# A nanobody against a Paracoccaceae OB-fold protein

The nanobody covers a patch of strands and adjoining loops on an OB-fold nucleic acid binding domain-containing protein from Paracoccaceae. This surface is rich in acidic side chains, with tyrosines and aliphatic residues among them. All structures and outcomes here are computed, and none reflects a measured affinity.

Target sequence: MKKAILTSLSLAFPGMAFANLTIADLQPETQVTISGIVDRITDEDTFVLRDDSGEVEIYLGPNLVPVAVGSAVTVSGIVDDGLKLEIYAQSLETSEGETFTFQHDYN

Starting nanobody: QVQLVESGGGLVQAGGSLRLSCTASGYSLRYIRMAWYRQAPGKERELVAAISRRGSTAYADSVKGRFTISRDNTKNTVSLQMDSLKPEDTAVYYCNARTFDVENFTPLDFWGQGTQVTVSS

Backbone model:
Amino acid sequence: MKKAILTSLSLAFPGMAFANLTIADLQPETQVTISGIVDRITDEDTFVLRDDSGEVEIYLGPNLVPVAVGSAVTVSGIVDDGLKLEIYAQSLETSEGETFTFQHDYN
Amino acid sequence: QVQLVESGGGLVQAGGSLRLSCTASGYSLRYIRMAWYRQAPGKERELVAAISRRGSTAYADSVKGRFTISRDNTKNTVSLQMDSLKPEDTAVYYCNARTFDVENFTPLDFWGQGTQVTVSS
């Protein structure tokens, strides 16, 4: 009845089977885990993640993007809807199982 | 701790201009979204203008074309240039910084104490 947002996998009942979270399903100020392809790197600390439903910027704080365009990754973090929807990433896992964690502490 | 200090408020005639400034200490504004909010007596606090960490801006409809938000990351400041002021712009103006504690998945909001802007007719 009340909407619930699942952080590791989004499952929606439509009357509804739950499904994996997609970029189109992202809700502001939620903790999410989402998978996709690195579509482009837009800054040393920011890349665009794309899936079949859309794209979203992934912001790593003061940390360099550790993956290349074309990489399949899973990102965990917080969705922010400031001026444009983006994810403040806590961690990133590659398809090979390598995990990166990101601190968002600037001092 | 992050501290935000506003300045530049005051009394001004309708049609005049003011420039508000907000200086941060304890955190670099370079990496965070900044905003100005205002609250008039008896009303809810409302967003006036926001600027992203990359410089993209957004404005409330009531101030578009009259107000300009900007930031200077070398001085760790954000400013609001307010032109063509109207009596309805009278309010306390608050500087806001927003980021996230990503380890704990929690929003972090920081607020200044506010600066009064009064526009007389």
């Amino acid at each position: 009845m009340k909407k619930a947002i699942l952080t590791s996998l989004s499952l929606a009942f439509p009357g509804m089977a739950f499904a994996n979270l997609t970029i189109a399903d992202l809700q502001p100020e939620t903790q999410v885990t989402i998978s996709g392809i690195v579509d482009r790197i837009t800054d040393e600390d920011t890349f665009v993640l794309r899936d079949d439903s859309g794209e979203v910027e992934i912001y790593l704080g003061p940390n360099l993007v550790p993956v290349a365009v074309g990489s399949a990754v899973t990102v965990s973090g917080i969705v922010d809807d400031g001026l444009k929807l983006e994810i403040y990433a806590q961690s990133l896992e590659t398809s090979e199982g390598e995990t990166f964690t990101f601190q968002h502490d600037y001092n | 701790q992050v501290q935000l200090v506003e300045s530049g408020g005051g009394l001004v005639q309708a049609g005049g201009s003011l420039r508000l400034s907000c200086t941060a200490s304890g955190y670099s504004l370079r990496y965070i979204r900044m905003a100005w909010y205002r609250q008039a007596p008896g009303k809810e606090r409302e967003l006036v203008a926001a600027i992203s960490r990359r410089g993209s801006t957004a404005y409330a409809d009531s101030v578009k074309g009259r107000f300009t938000i900007s930031r200077d990351n070398t001085k760790n400041t954000v400013s609001l240039q307010m032109d063509s002021l109207k009596p309805e712009d009278t309010a306390v103006y608050y500087c806001n910084a927003r980021t996230f504690d990503v380890e704990n998945f929690t929003p972090l909001d920081f607020w200044g104490q506010g600066t009064q802007v009064t526009v007389s007719s």

Numbering runs sequentially along each chain, without an antibody scheme. Every edit is to the binder, and each round is compared with the parent sequence, the best design up to that point.

## CDR2, CDR3 and the target's strands

Round 1 makes p.Arg53Trp in CDR2, which is computed to be unfavorable. In the parent, Arg53 lies against target Tyr59 and forms a salt bridge with target Glu86, whereas the variant has no reliable placement. Tryptophan could cover a tyrosine but cannot pair with a carboxylate by charge, which may explain the loss. Arg53 stays.

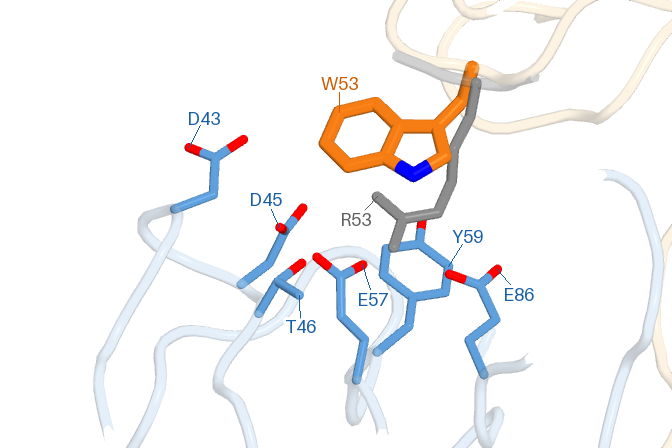
The p.Arg53Trp edit, laid onto the parent's pose near target Tyr59 and Glu86, with the old side chain gray, the new one orange and target residues blue. In every panel, a dashed line is a polar contact in that particular model; the text follows the consensus of the predictions, so the two can differ.

In round 2, p.Arg54Leu/p.Phe100Tyr is favored by the calculation and becomes the parent sequence. Arg54 in CDR2 gives up a hydrogen bond to target Thr42 and a salt bridge with Glu57, and leucine only grazes the surface. In CDR3, Tyr100 keeps phenylalanine's contacts with target Ile78, Asp80 and Tyr88 and adds hydrogen bonds to Glu29 and Asp81. Binder Arg33 also pairs with target Asp81, while binder Ser52 loosens from target Leu83. The new polar contacts may outweigh the losses, but neither edit can be credited separately.

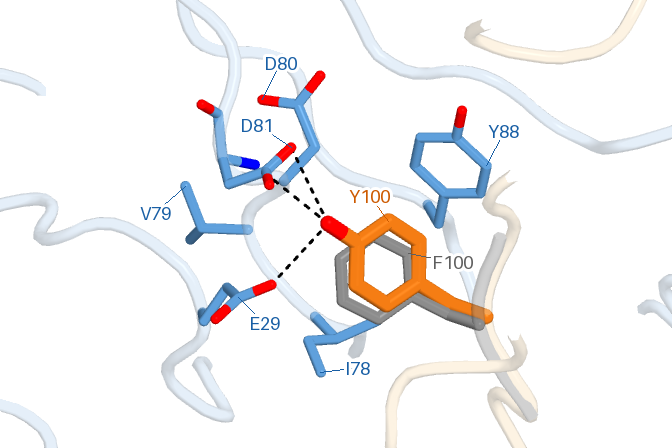
The p.Phe100Tyr edit among target Glu29, Ile78, Asp80, Asp81 and Tyr88.

Round 3 tries p.Phe100 in place of Tyr100 together with a second CDR3 change, p.Tyr100Phe/p.Thr106Gly, and the predicted effect is strongly negative. The variant cannot be placed with confidence. It lacks the hydroxyl near target Glu29 and Asp81, and although binder Thr106 only brushes target Ile78, glycine there may loosen the loop. Either could matter, and both edits are dropped.

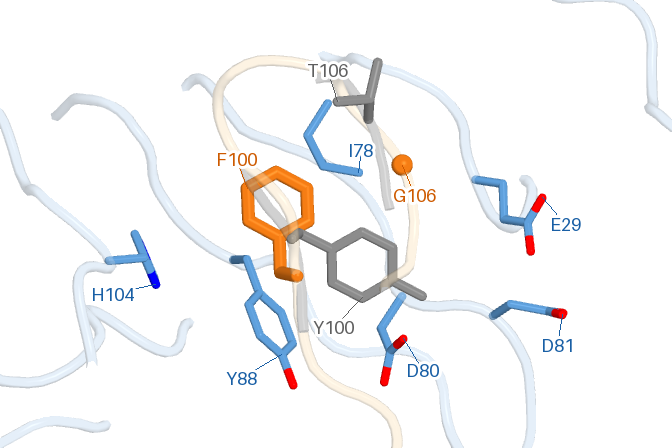
The p.Tyr100Phe/p.Thr106Gly edits, with target Glu29, Ile78, Asp81 and Tyr88.

## The loop around target Leu83

Round 4 brings p.Ile32Phe/p.Arg33Ile/p.Thr99Met, which is predicted to be very helpful and is carried forward. In CDR1, residue 33 trades its salt bridge with target Asp81 for close contact with Gly82 and Leu83, a natural setting for isoleucine. Met99 in CDR3 rests on target Tyr106, which threonine hardly reached. Residue 32 has no lasting contact in either form.

The whole pose also shifts. Binder Arg30 pairs with target Asp45, binder Tyr31 meets target Pro62, and binder Leu54 settles against target Asp43. Meanwhile, binder Arg53 loses a hydrogen bond to target Thr46, and binder Arg98 loses its salt bridges with target Glu29 and Asp81. Better nonpolar fit plausibly contributes, but the gain belongs to the edits as a group.

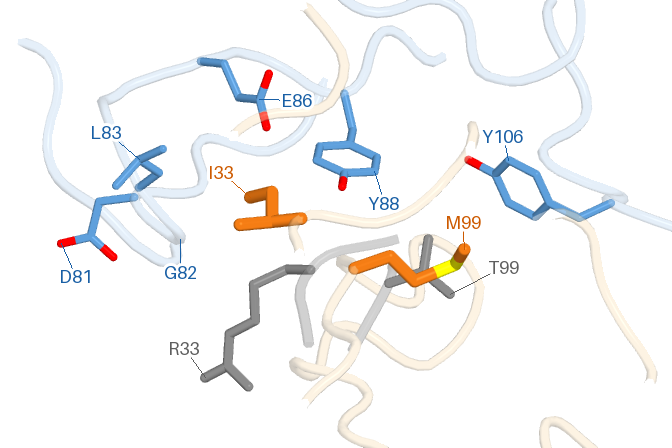
The p.Arg33Ile/p.Thr99Met edits beside target Asp81, Gly82, Leu83 and Tyr106.

The predicted effect of p.Ser56Asp, in round 5, is positive, and it joins the parent sequence. Serine in this CDR2 position only skims target Leu83 and Lys84, while aspartate forms a salt bridge with Lys84. That pairing seems to outweigh both the like charge of nearby target Glu57 and the loss of a salt bridge between binder Arg30 and target Asp43. Even an acidic surface can offer a useful positive charge.

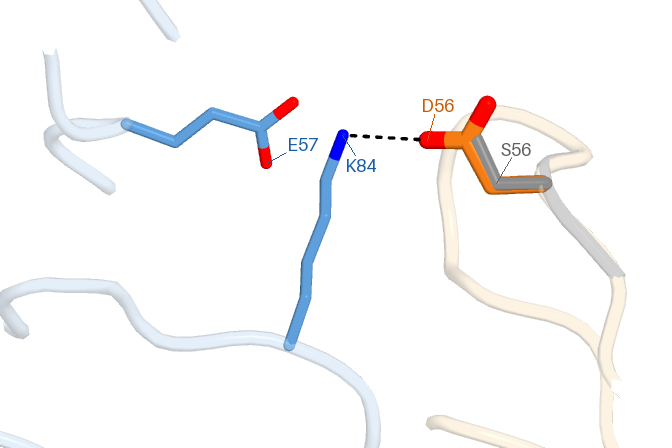
The p.Ser56Asp edit with target Glu57 and Lys84.

Round 6, p.Ala50Tyr/p.Asp56Val, is strongly disfavored by the calculation and is discarded. No dependable pose emerges. Valine cannot keep the salt bridge with target Lys84, and tyrosine may be too large where Ala50 only just reaches target Leu83.

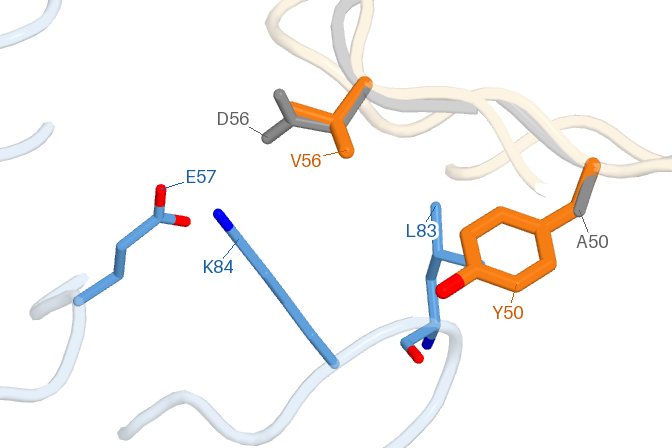
The p.Ala50Tyr/p.Asp56Val edits, laid onto the parent's pose near target Glu57, Leu83 and Lys84.

For round 7, p.Ala50Met/p.Ser52Met/p.Met99Phe is computed to be highly unfavorable, so the parent stands. Binder Ala50 and Ser52 both sit at the edge of target Leu83, and longer side chains may crowd it. Phenylalanine may also adapt less well to target Tyr106 than the flexible Met99 does. The variant's placement is too uncertain to tell these possibilities apart.

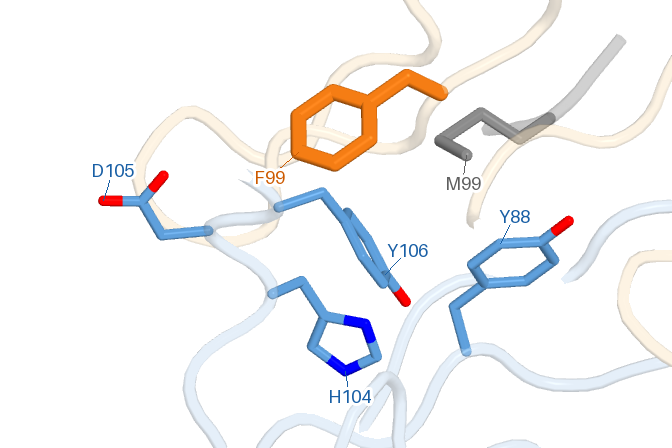
The p.Met99Phe edit near target Tyr88, His104 and Tyr106.

## CDR1, CDR2 and the target's tail and acidic loop

Round 8 makes p.Tyr27Arg/p.Arg53Lys, which is predicted to be very harmful and is not kept. The model finds no convincing pose. In the parent, Tyr27 in CDR1 lies against target Tyr106 and Asn107 and hydrogen bonds to the latter. Arginine removes that ring, while Lys53 keeps the charge for target Glu86 but lacks the flat guanidinium group that can lie against Tyr59. Charge alone may not be enough, though the edits are not separated.

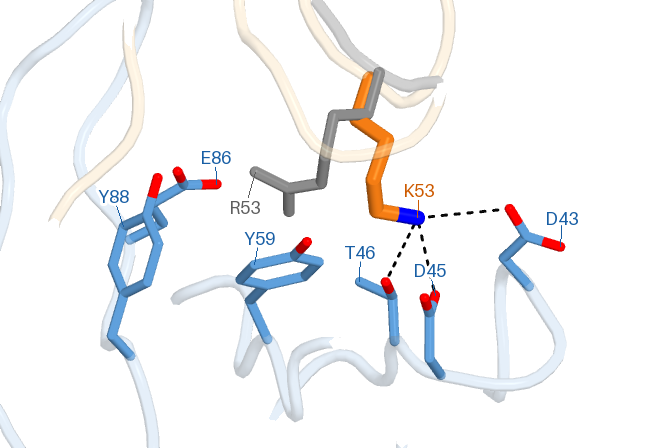
The p.Arg53Lys edit with target Asp43, Asp45, Tyr59 and Glu86.

With p.Arg30Tyr/p.Ser52Tyr/p.Asp56Glu in round 9, the predicted effect is sharply negative, and the parent is unchanged. The binding position becomes uncertain. Tyrosine cannot replace the salt bridges from binder Arg30 to target Glu44 and Asp45, and Tyr52 adds bulk beside target Leu83. Glu56 remains acidic, but its extra length could change how it sits between target Lys84 and Glu57.

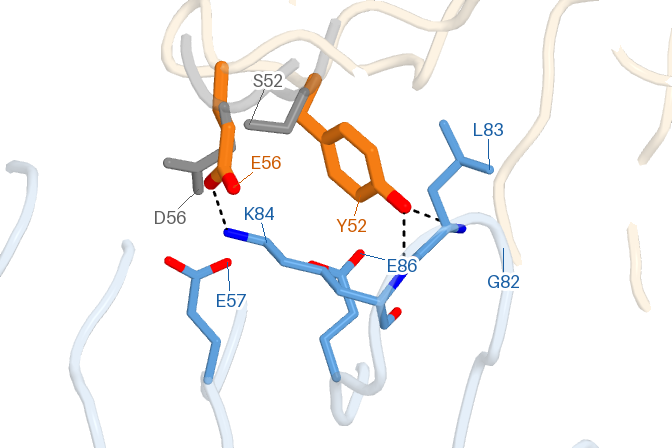
The p.Ser52Tyr/p.Asp56Glu edits near target Glu57, Leu83 and Lys84.

In round 10, the calculation heavily disfavors p.Tyr27Phe/p.Ala58Glu/p.Val102Gly, which is set aside. No pose is well supported. Glycine removes the CDR3 side chain that fits against target Tyr88, Gln90 and His104. Phe27 lacks the hydroxyl that may supply the hydrogen bond to target Asn107, and Glu58 puts a charge where alanine lightly contacts target Leu83. Any of these could contribute.

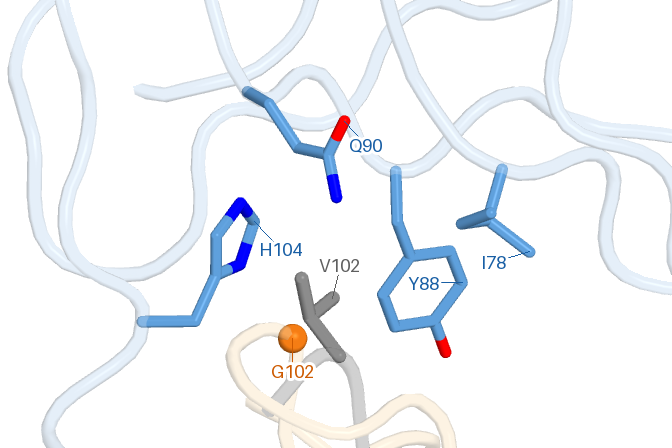
The p.Val102Gly edit among target Ile78, Tyr88, Gln90 and His104.

Round 11, p.Arg53His/p.Leu54Asn, is computed to be very unfavorable and is not adopted. His53 still lies against target Tyr59, but the salt bridge with Glu86 becomes a hydrogen bond. Asn54 only grazes target Asp43, where leucine sat closely. Binder residues 101 to 103 gain contacts with target His104 and Tyr106, while binder Ile33, Arg98 and Tyr100 lose close contact with target Leu83, Gly82 and Asp80, respectively. A weaker CDR2 anchor may let the binder lean toward the target's tail, and the new contacts do not appear to compensate.

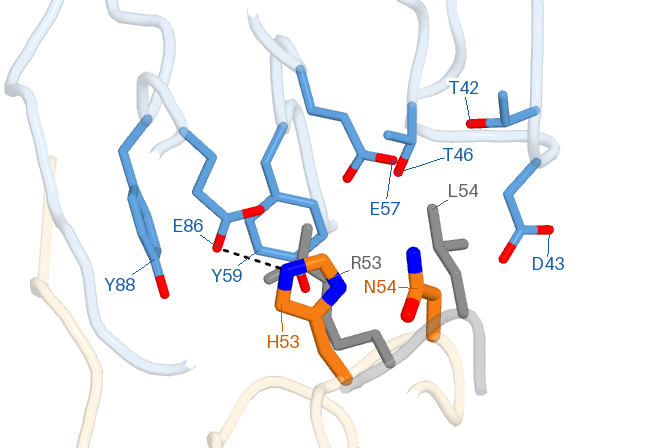
The p.Arg53His/p.Leu54Asn edits with target Asp43, Glu57, Tyr59 and Glu86.

The edits of round 12, p.Ser52Ile/p.Leu54Ile/p.Phe105Tyr, are predicted to be markedly harmful and are dropped. The variant has no trustworthy pose. Both isoleucines branch close to the backbone and may fit poorly beside target Leu83 and Asp43, while Tyr105 adds a hydroxyl to a CDR3 ring that rests on target Ile78. The parent's contacts do not clearly explain so large a loss.

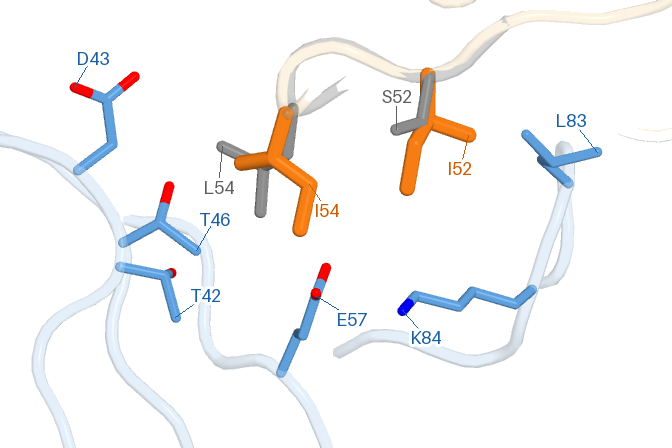
The p.Ser52Ile/p.Leu54Ile edits, laid onto the parent's pose near target Asp43, Glu57 and Leu83.

## Around target Tyr88, Tyr59 and Tyr106

Round 13 makes p.Tyr100Phe alone, and it is predicted to be harmless, with no clear gain, so the parent keeps tyrosine. Either ring contacts target Ile78, Asp80 and Tyr88, with a backbone hydrogen bond to Tyr88. Binder Phe105 additionally reaches target Glu29 and Thr30. The hydroxyl seems dispensable here, since its earlier hydrogen bonds are already absent from the parent. This casts suspicion on p.Thr106Gly in round 3, but that round used a different parent and pose.

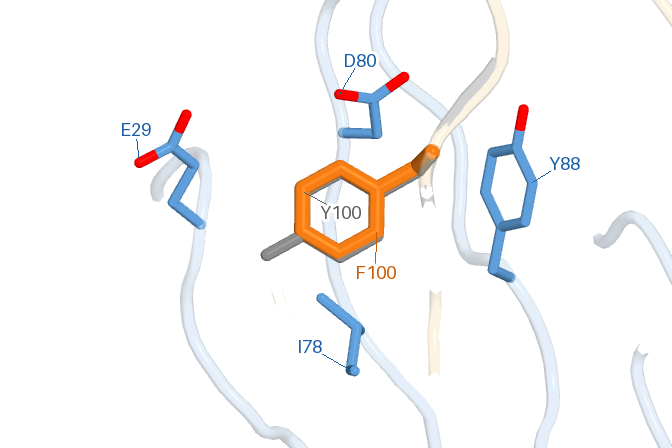
The p.Tyr100Phe edit with target Glu29, Ile78, Asp80 and Tyr88.

In round 14, p.Leu29Ile is computed to be neutral and is not carried forward. Neither side chain at this CDR1 position holds a contact with the target, and their similar size and nonpolar character probably leave the loop much as it was.

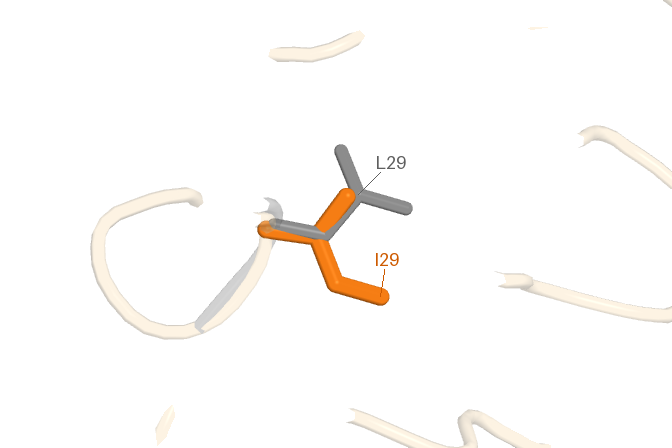
The p.Leu29Ile edit, with no target residue close enough to draw.

Round 15 combines p.Tyr27Phe/p.Arg53Val/p.Leu54Tyr, and the predicted effect is strongly negative. The binder's placement is unresolved, and the parent stands. Valine has neither the charge for target Glu86 nor arginine's reach along Tyr59, which fits the other losses involving position 53. Tyr54 also adds bulk at target Asp43, and Phe27 again removes a hydroxyl near target Asn107, so the cause may be shared.

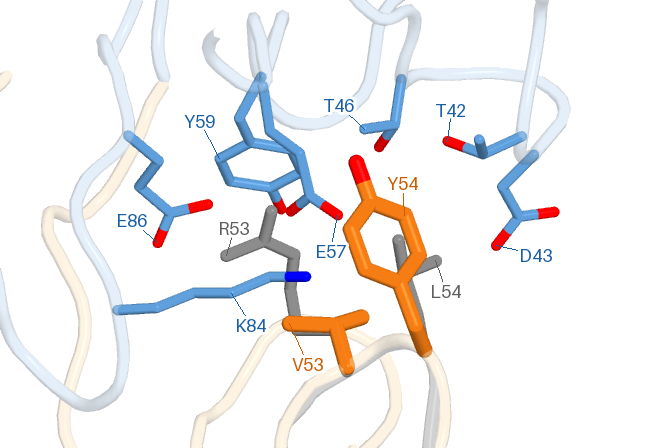
The p.Arg53Val/p.Leu54Tyr edits, laid onto the parent's pose near target Asp43, Tyr59 and Glu86.

For round 16, p.Tyr31Trp/p.Val102Ala/p.Phe105Leu is heavily disfavored by the calculation and is discarded. The model again settles on no reliable pose. Tryptophan enlarges a ring that contacts target Pro62 and Tyr106, while alanine and leucine shrink the side chains facing target Tyr88 and Ile78. Crowding in CDR1, gaps under CDR3, or both may be responsible.

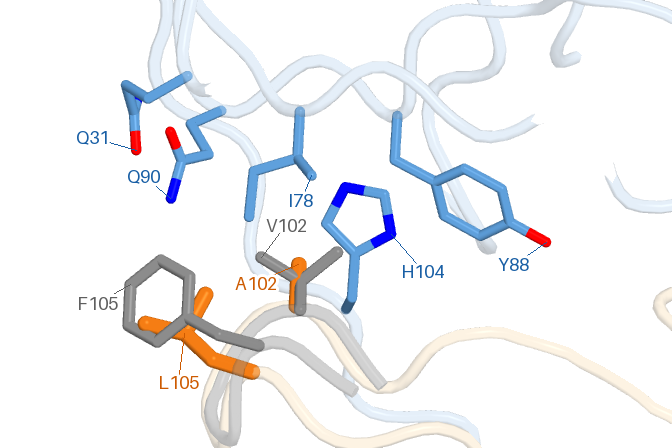
The p.Val102Ala/p.Phe105Leu edits, laid onto the parent's pose near target Ile78, Tyr88, Gln90 and His104.

Round 17 tries p.Tyr27Arg/p.Arg98Ile, which is predicted to be very harmful and is not kept. The variant cannot be positioned confidently. It removes the ring that lies against target Tyr106 and Asn107, along with the CDR3 arginine that pairs with target Asp80 and contacts Gly82. The net charge is unchanged, which suggests that the location and shape of these side chains matter.

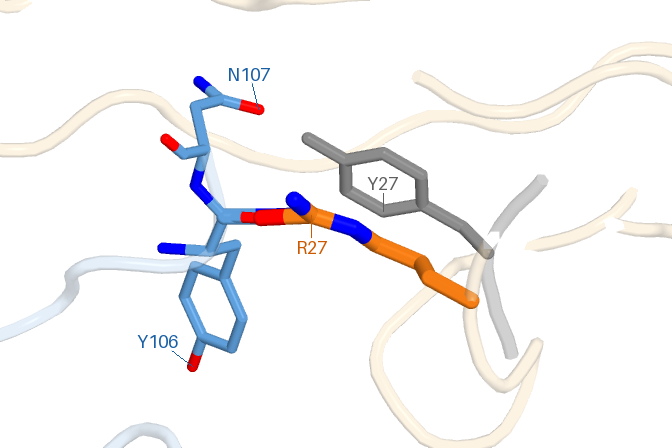
The p.Tyr27Arg edit beside target Tyr106 and Asn107.

## What the target asks of a binder

The best design is the one from round 5, which carries p.Ile32Phe/p.Arg33Ile/p.Arg54Leu/p.Ser56Asp/p.Thr99Met/p.Phe100Tyr. It is computed to be far more favorable than the start, and its interface is predicted with confidence.

Final nanobody: QVQLVESGGGLVQAGGSLRLSCTASGYSLRYFIMAWYRQAPGKERELVAAISRLGDTAYADSVKGRFTISRDNTKNTVSLQMDSLKPEDTAVYYCNARMYDVENFTPLDFWGQGTQVTVSS

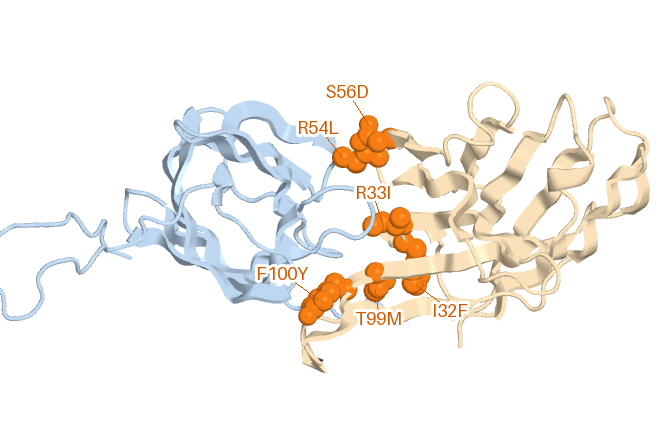
The whole final complex, with the target pale blue, the binder pale orange and side chains that differ from the start as orange spheres.

The predictions favor charges that each have a specific partner. Single edits support binder Arg53, at target Tyr59 and Glu86, and binder Asp56, at target Lys84. Binder Arg30 and Arg98 add salt bridges to target Glu44 and Asp45 and to target Asp80, respectively.

Around these, the predictions favor closely fitted aromatic and nonpolar side chains. The target's Tyr106 is met by binder Tyr27, Tyr31 and Met99, its Gly82 and Leu83 by Ile33, and its Asp43 by Leu54. Its Ile78 and Tyr88 are covered by a ring at binder position 100, either tyrosine or phenylalanine, flanked by Val102 and Phe105.

The calculations argue against replacing binder Arg53 or Tyr27, enlarging the small binder residues at 50 and 52 beside target Leu83, shrinking binder Val102, or giving up the paired charges. Apart from the warning about Arg53, these rest on combined edits, so they are cautions rather than separately established effects.